Target, a DUF2513 domain-containing protein: MKRDWGLIRDLLEHLESLGFGQHWEARELPGHCREAVAYHLQLLNQAQLLCGSVQHSWTGQEQWVVHHLTLAGHDLLDRLRQESAAAAVPVRKSA

Starting antibody Fv (heavy chain H: and light chain L:, each numbered sequentially; target residues carry no prefix): VH: EVQLVQSGAEVKKPGSSVKVSCKASGYTFIDYEISWVRQAPGQGLEWMGEIWISDGTTYYAQKFQGRVTITADESTSTAYMELSSLRSEDTAVYYCARPTASERMFAYWGQGTLVTVSS VL: NFMLTQPHSVSESPGKTVTISCTRSSGSITNSQVQWYQQRPGSAPTTVIYRNNERPSGVPDRFSGSIDSSSNSASLTISGLKTEDEADYYCQSYDDNLSATVFGGGTKLTVL

This is the structural model for those sequences.
Amino acid sequence: MKRDWGLIRDLLEHLESLGFGQHWEARELPGHCREAVAYHLQLLNQAQLLCGSVQHSWTGQEQWVVHHLTLAGHDLLDRLRQESAAAAVPVRKSA
Amino acid sequence: EVQLVQSGAEVKKPGSSVKVSCKASGYTFIDYEISWVRQAPGQGLEWMGEIWISDGTTYYAQKFQGRVTITADESTSTAYMELSSLRSEDTAVYYCARPTASERMFAYWGQGTLVTVSS
Amino acid sequence: NFMLTQPHSVSESPGKTVTISCTRSSGSITNSQVQWYQQRPGSAPTTVIYRNNERPSGVPDRFSGSIDSSSNSASLTISGLKTEDEADYYCQSYDDNLSATVFGGGTKLTVL
Repeated sequence: MKRDWGLIRDLLEHLESLGFGQHWEARELPGHCREAVAYHLQLLNQAQLLCGSVQHSWTGQEQWVVHHLTLAGHDLLDRLRQESAAAAVPVRKSA
Repeated sequence: EVQLVQSGAEVKKPGSSVKVSCKASGYTFIDYEISWVRQAPGQGLEWMGEIWISDGTTYYAQKFQGRVTITADESTSTAYMELSSLRSEDTAVYYCARPTASERMFAYWGQGTLVTVSS
Repeated sequence: NFMLTQPHSVSESPGKTVTISCTRSSGSITNSQVQWYQQRPGSAPTTVIYRNNERPSGVPDRFSGSIDSSSNSASLTISGLKTEDEADYYCQSYDDNLSATVFGGGTKLTVL
């Protein structure tokens, strides 16, 4: 499964939206299946961009539970926003 | 400053091939994809495909599958699009463009290359 | 693959408001981000809206973007129309399943 930067940004934005003391029991996001979400949460966690863990349900199913972004996770989201904003500015060519 | 500079206009006969170049500068070439988009006279924008330069993976629009080949040369920071079995309806301006990572916005465009296919 | 359908042309008088629609044929419009481009003859397209409703620096605030889930569409709205707004407009989205970019068919805006 390849790294999907659109999904990474969607996850970072979703986790940023959580209030203090809230958590997210991970599921699919618009346009992204549950497997893709779980894979990318694993990548972000391994990179220390979020605080979360895999939990086992009473049925034995594995589920990501995410509490918040780390400071590095916030910094990555800020960089992604800055890249989009900088790219949106038209480049002017001399005549 | 990000720049994409394309090769010059071409006149081709039906059944032949064309290869358009796109030289990138002002950024780290392997960090971004290069897409190819064409526009026939008086028509809309049509995405042809892209190359993920970091690993060489290519994606092609179904309409062009089997006729288009997109390549890149990291040493010259240059992407190429080759279209084979040309028909008159392939007459168009061909653009290279660099999408952004997260929303896939096409913010940087080459100047365009007119390819004319005529007998 | 999904398609993005736009009206072929729209027209309106200076000072008025126009809305250009962009309807997604399958899957939800909310599955990916929608961009809008302006193109004048002989030039490459330029971005006027990205990520559904964000304006690039230098784009006037009379340009706005929106999403309507119930009609499965995106819209570009230009208020206070000026003659320099006369151009072709394209919506664009991304198909994550095919790793493919999708453009709308384009809309010719005439200001008269």

Every structure and outcome here reflects a computed view of the interface, and none is a laboratory measurement.

Design 1 combines H:A107I and L:S57V. Their predicted effect on binding is strongly negative. In the parent sequence, H:A107 in CDR-H3 rests against A87 on a target helix, while L:S57 in CDR-L2 only grazes V89 and P90. The variant cannot be placed reliably on the target. A branched isoleucine may be too bulky for the space beside A87, though the two substitutions are not tested apart. Neither is kept.

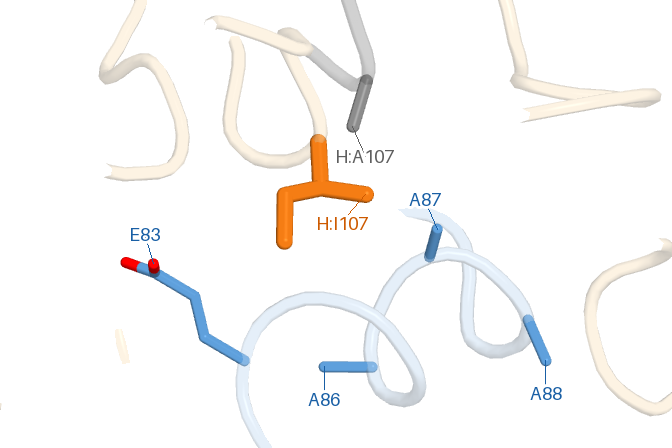
H:A107I near target E83, A86, A87 and A88, with the old side chain gray, the new one orange and target residues blue. Each close-up shows one of several predicted models, with close polar atoms joined by dashes; the discussion ignores those that don't recur across predictions.

Design 2 pairs H:R98K with L:Y50F. For this variant, the computed affinity declines sharply. H:R98 in CDR-H3 sits just within reach of E83, and the framework residue L:Y50 lies against S84 and A88. Both substitutions look conservative, but they remove a guanidinium group and a hydroxyl, each capable of directional polar contacts. No dependable complex emerges to show which loss matters, and the parent sequence stands.

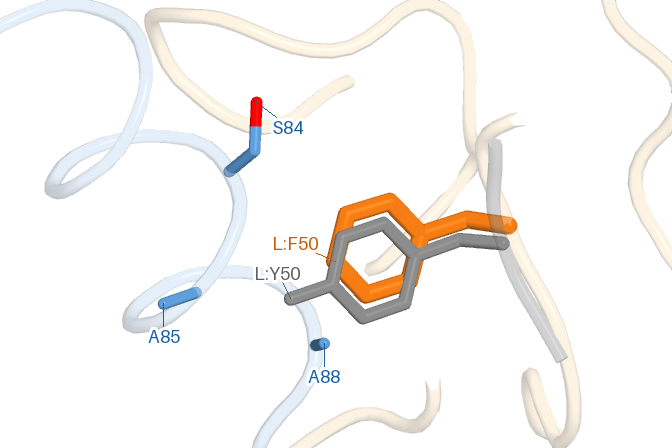
L:Y50F, overlaid on the parent's pose, with target S84, A85 and A88.

Design 3 is H:A101L, in CDR-H3. When it is introduced into the parent sequence, predicted binding improves greatly. Alanine contacts only W5. Leucine keeps that contact, also presses against E83, and forms a backbone hydrogen bond with it. The larger hydrophobic side chain probably fills space beside the tryptophan and settles the loop against the target helix. H:W52 loses its contact with K2, at no apparent net cost. H:A101L is carried forward.

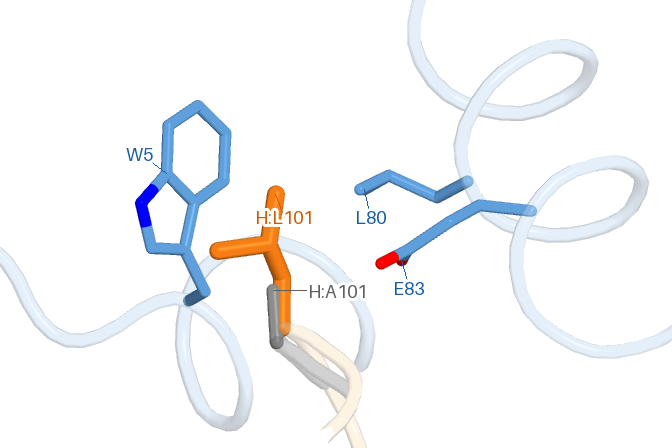
H:A101L with target W5, L80 and E83.

Design 4 makes L:Q33Y in CDR-L1. The variant is predicted to bind the target about equally well. Glutamine has no consistent partner, whereas tyrosine reaches D10, leaning on it and forming a hydrogen bond. H:S102 also gains a hydrogen bond to S84. The added contacts bring no clear benefit, perhaps because polar groups must give up water to make them. The substitution is not adopted here.

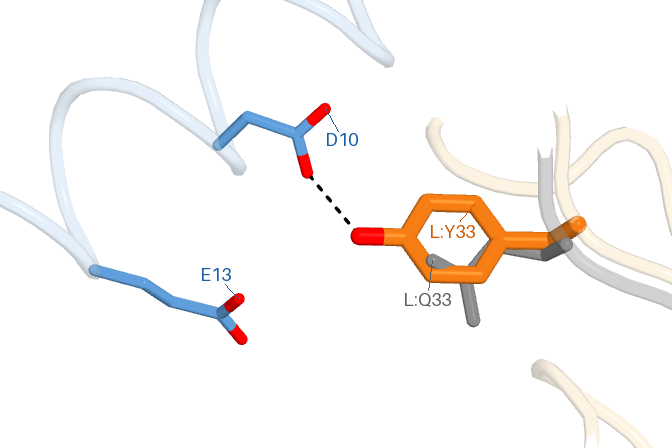
L:Q33Y with target D10 and E13.

Design 5 combines H:W52D with L:Q33Y. The pair is expected to leave the antibody better able to bind the target. In CDR-H2, H:W52 lies against W5; aspartate trades that contact for a salt bridge with K2, a lysine that also pairs with H:D55. L:Y33 again hydrogen-bonds to D10, and H:S102 to S84, while H:T57 loosens its contact with K2. Since L:Q33Y alone is neutral, the new charge pair is the likely source of the gain, though it may need the tyrosine alongside it. Both substitutions enter the parent sequence.

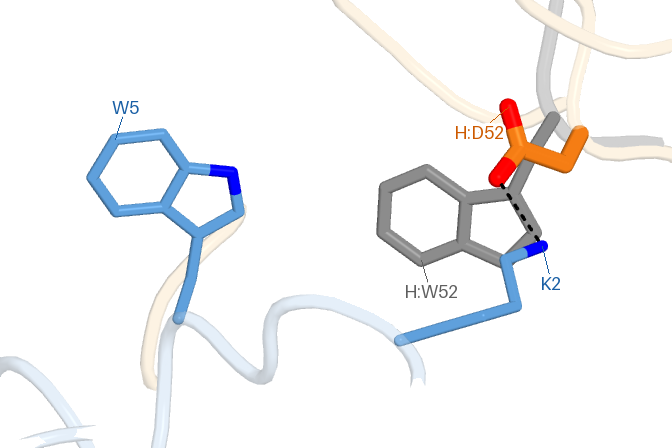
H:W52D with target K2 and W5.

Design 6 makes H:Y32S in CDR-H1. The prediction flags a large affinity loss. Tyrosine only brushes E83, and serine has no lasting target contact. The larger changes are in CDR-H3: H:R98 loses a salt bridge to E83, H:L101 no longer nestles against that residue, and H:S102 loses its hydrogen bond to S84. The aromatic ring seems to brace its neighbors in their binding positions, and it is retained.

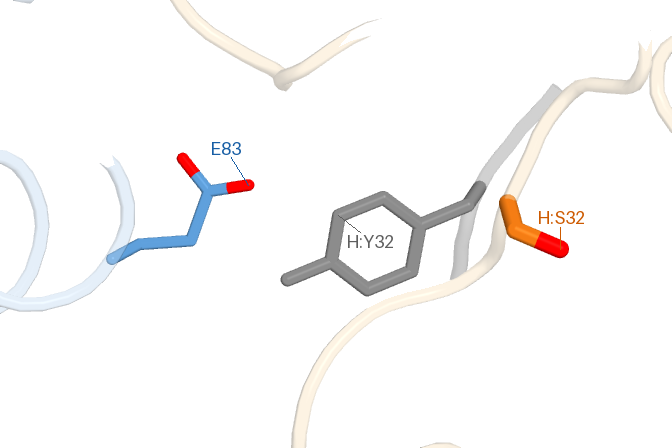
H:Y32S with target E83.

Design 7 is H:T57V, in CDR-H2. Its modelled effect on binding is neutral. Threonine and valine are similar in shape, and each makes only glancing contact with K2. The hydroxyl appears dispensable, plausibly because the nearby aspartates already satisfy the lysine. The parent sequence is unchanged.

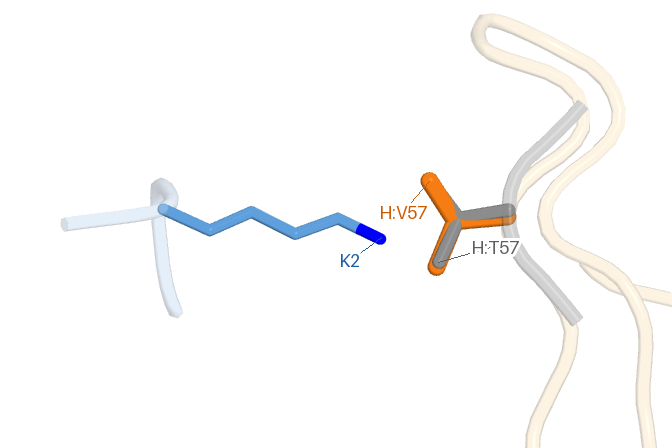
H:T57V with target K2.

Design 8 makes H:Y59F, also in CDR-H2. For this variant, predicted affinity holds steady. The ring stays at the fringe of K2 with or without its hydroxyl, which suggests that this group contributes little to the interface. Tyrosine stays.

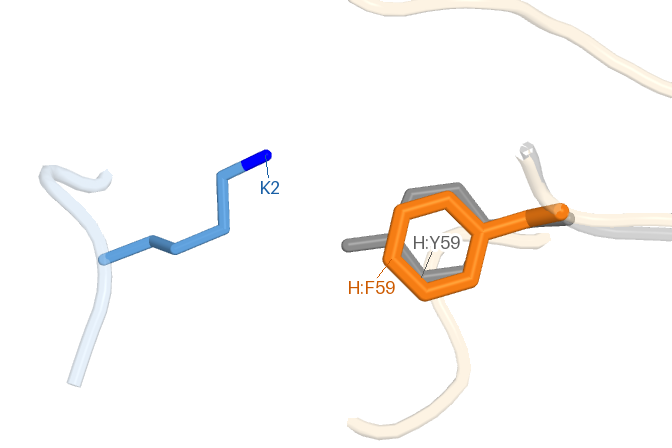
H:Y59F with target K2.

Design 9 is H:S102Y, in CDR-H3. When it is introduced into the parent sequence, computed binding declines steeply. Serine sits against R9 and hydrogen-bonds to both R9 and S84, linking two helical stretches of the target. With tyrosine, no convincing bound arrangement is found. The ring probably cannot fit a recess that suits a small polar side chain, and the substitution is dropped.

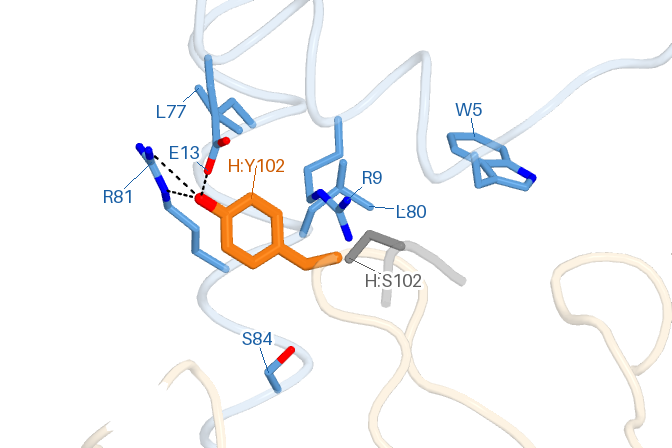
H:S102Y among target W5, R9, E13, L77, L80, R81 and S84.

Design 10 makes H:L101G. The variant is predicted to bind the target far worse. Glycine removes the side chain that lies against W5 and E83, and the antibody's placement becomes uncertain. It also makes the loop more flexible, which may undermine the backbone hydrogen bond to E83. Leucine outperforms both alanine and glycine here, consistent with a need for hydrophobic bulk, and it remains.

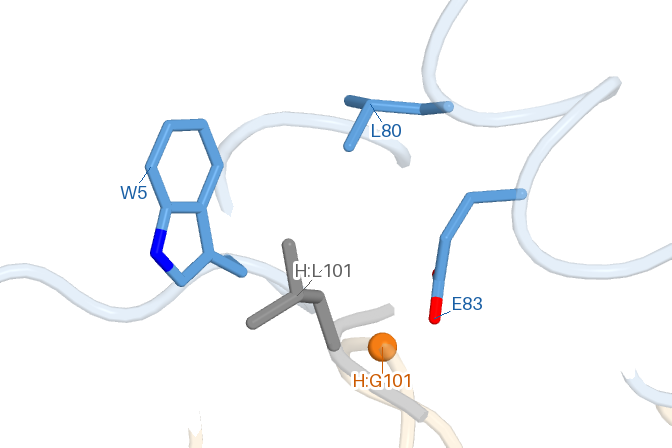
H:L101G, overlaid on the parent's pose, with target W5, L80 and E83.

Design 11 combines H:S102E and L:P56L. Together they are expected to leave the antibody much less able to bind. In the parent sequence, H:S102 bridges R9 and S84, and L:P56 in CDR-L2 rests on A88; the variant yields no trustworthy complex. Glutamate could in principle pair with R9, but it may be too long for the site, and the acidic D10 and E13 are close. Losing the rigid proline could also contribute. Neither substitution is kept.

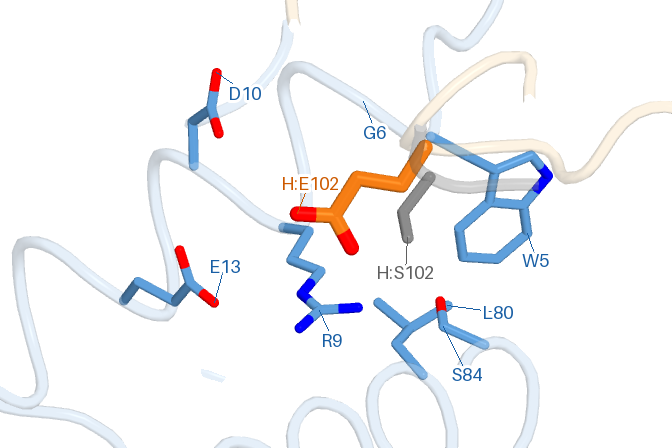
H:S102E, overlaid on the parent's pose, with target residues including R9, D10, E13 and S84.

Design 12 makes L:T30G in CDR-L1. The prediction flags it as probably making no difference to affinity. Threonine only skims target P30, and glycine does the same, so the side chain seems to add little at this edge of the interface. The parent sequence keeps threonine.

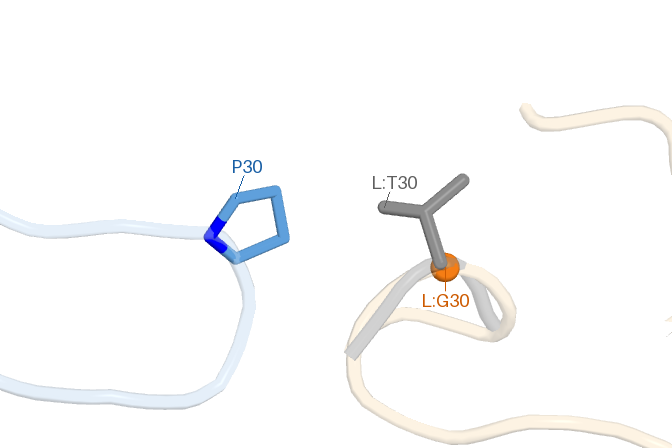
L:T30G with target P30.

Design 13 is H:A107F. Its predicted effect on binding is strongly negative. Alanine's methyl group meets A87 directly, and with phenylalanine the complex is no longer well defined. This substitution stands alone, so the loss belongs to this position. The likely cause is that the target helix passes too close to admit a ring, which also fits the result with isoleucine in design 1. Alanine stays.

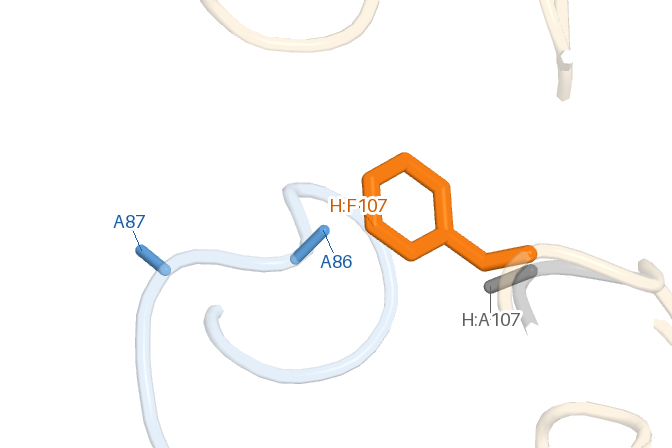
H:A107F with target A86 and A87.

Design 14 pairs H:A107L with L:R51Y. For this variant, modelled affinity declines sharply. L:R51 in CDR-L2 lies along R9, despite their like charges, and forms a salt bridge with E13. Tyrosine cannot supply that charge pair, and leucine again adds bulk opposite A87. Either could explain why no reliable binding mode appears, so the importance of the arginine remains unresolved. Both substitutions are discarded.

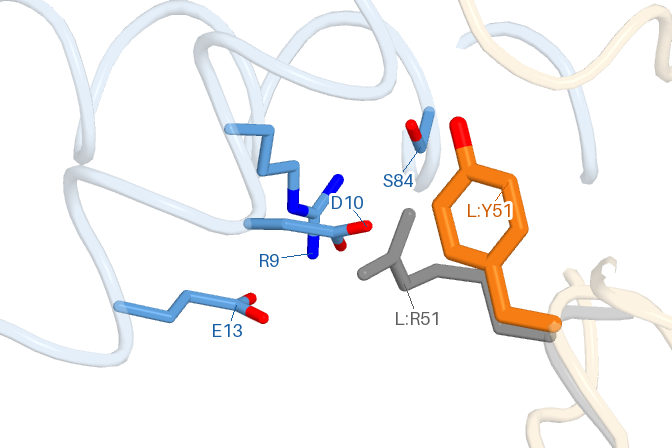
L:R51Y, overlaid on the parent's pose, with target R9, D10, E13 and S84.

Design 15 combines H:S102A and L:S57R. When they are introduced into the parent sequence, predicted binding declines. Alanine still fits against R9 but loses the hydrogen bonds to R9 and S84. L:R57 makes fuller contact with V89 than serine does, and L:R51 gains a salt bridge to D10. The missing hydroxyl plausibly outweighs these additions, although a cost from the new arginine cannot be excluded. The parent sequence stands.

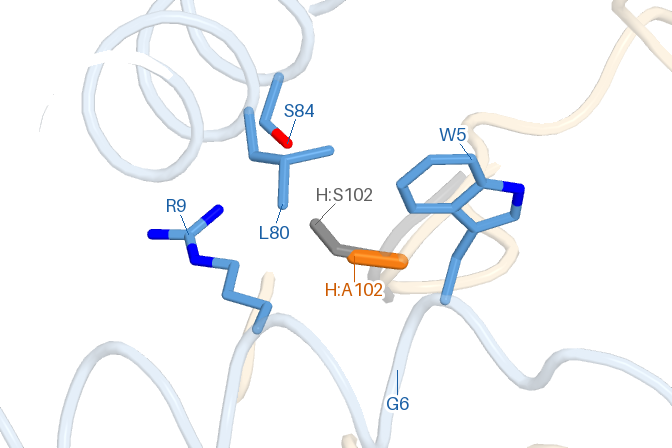
H:S102A with target W5, G6, R9, L80 and S84.

Design 16 makes L:S32G and L:D96S. The variant is predicted to bind the target better. In CDR-L3, L:D96 puts a negative charge close to D4; serine removes that charge and hydrogen-bonds to D4 instead. Its neighbor L:N97 gains a hydrogen bond to the backbone of target G31. In CDR-L1, neither L:S32 nor L:G32 holds a consistent target contact. Relief of repulsion is the more evident explanation, but glycine may help by changing the loop's shape. Both substitutions are carried forward.

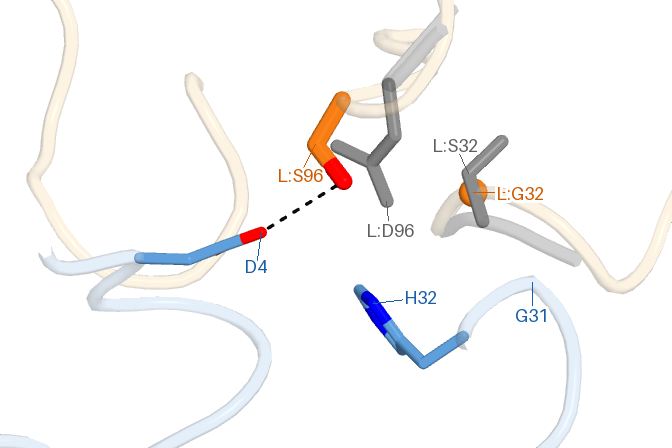
L:D96S and L:S32G with target D4, G31 and H32.

Design 17 combines H:E103A and H:Y108N, both in CDR-H3. They are expected to leave the antibody far less able to bind the target. H:E103 forms a salt bridge with R9 and a hydrogen bond with S84, while H:Y108 covers A87. Alanine can make neither polar contact, and asparagine lacks the broad aromatic face. The variant has no credible bound structure, and the loss cannot be divided between the two substitutions. Neither is kept.

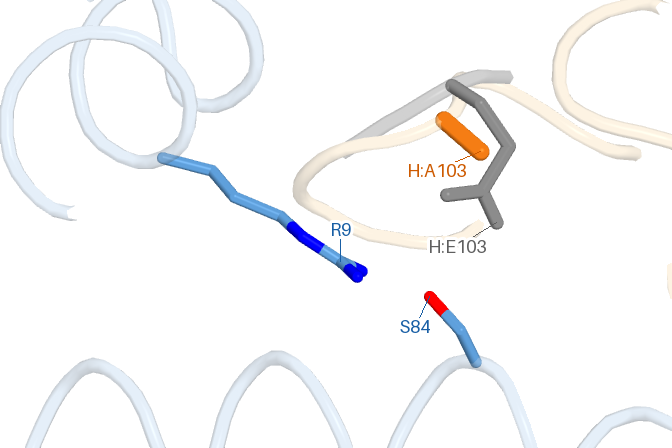
H:E103A with target R9 and S84.

The best sequence overall is design 16, which carries H:W52D, H:A101L, L:S32G, L:Q33Y and L:D96S. Its interface is modelled with confidence, and it is predicted to bind far better than the starting antibody.

Final sequence: VH: EVQLVQSGAEVKKPGSSVKVSCKASGYTFIDYEISWVRQAPGQGLEWMGEIDISDGTTYYAQKFQGRVTITADESTSTAYMELSSLRSEDTAVYYCARPTLSERMFAYWGQGTLVTVSS VL: NFMLTQPHSVSESPGKTVTISCTRSSGSITNGYVQWYQQRPGSAPTTVIYRNNERPSGVPDRFSGSIDSSSNSASLTISGLKTEDEADYYCQSYDSNLSATVFGGGTKLTVL

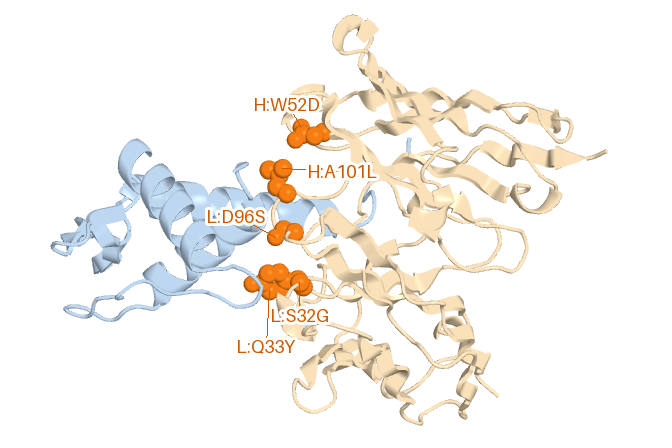
The final complex, with the target pale blue, the antibody pale orange and side chains that differ from the start as orange spheres.

Against this target, the predictions favor a CDR-H3 that fits closely across the helices bearing W5 and R9 on one side and E83 to A88 on the other. That means hydrophobic bulk at H:L101 beside W5, a small hydrogen-bonding side chain at H:S102 by R9, and a very small one at H:A107 opposite A87. The ring of H:Y32 appears to support this loop and the salt bridge from H:R98 to E83. H:E103, H:Y108, L:Y50, L:R51 and L:P56 add charge pairing and close contact. Like H:R98, they seem worth keeping, although each is changed only in a paired substitution. H:M105 spans S84, A87 and A88 but is untested.

Around that core, the predictions favor matching the target's charges: aspartates at H:D52 and H:D55 for K2, arginine at L:R51 for D10 and E13, and a neutral hydrogen-bonding residue at L:S96 for D4. The peripheral H:T57, H:Y59 and L:T30 tolerate the substitutions tried. The changes to avoid are enlarging H:S102 or H:A107, shrinking H:L101 or H:Y32, and probably removing the H:S102 hydroxyl or placing an acid next to D4.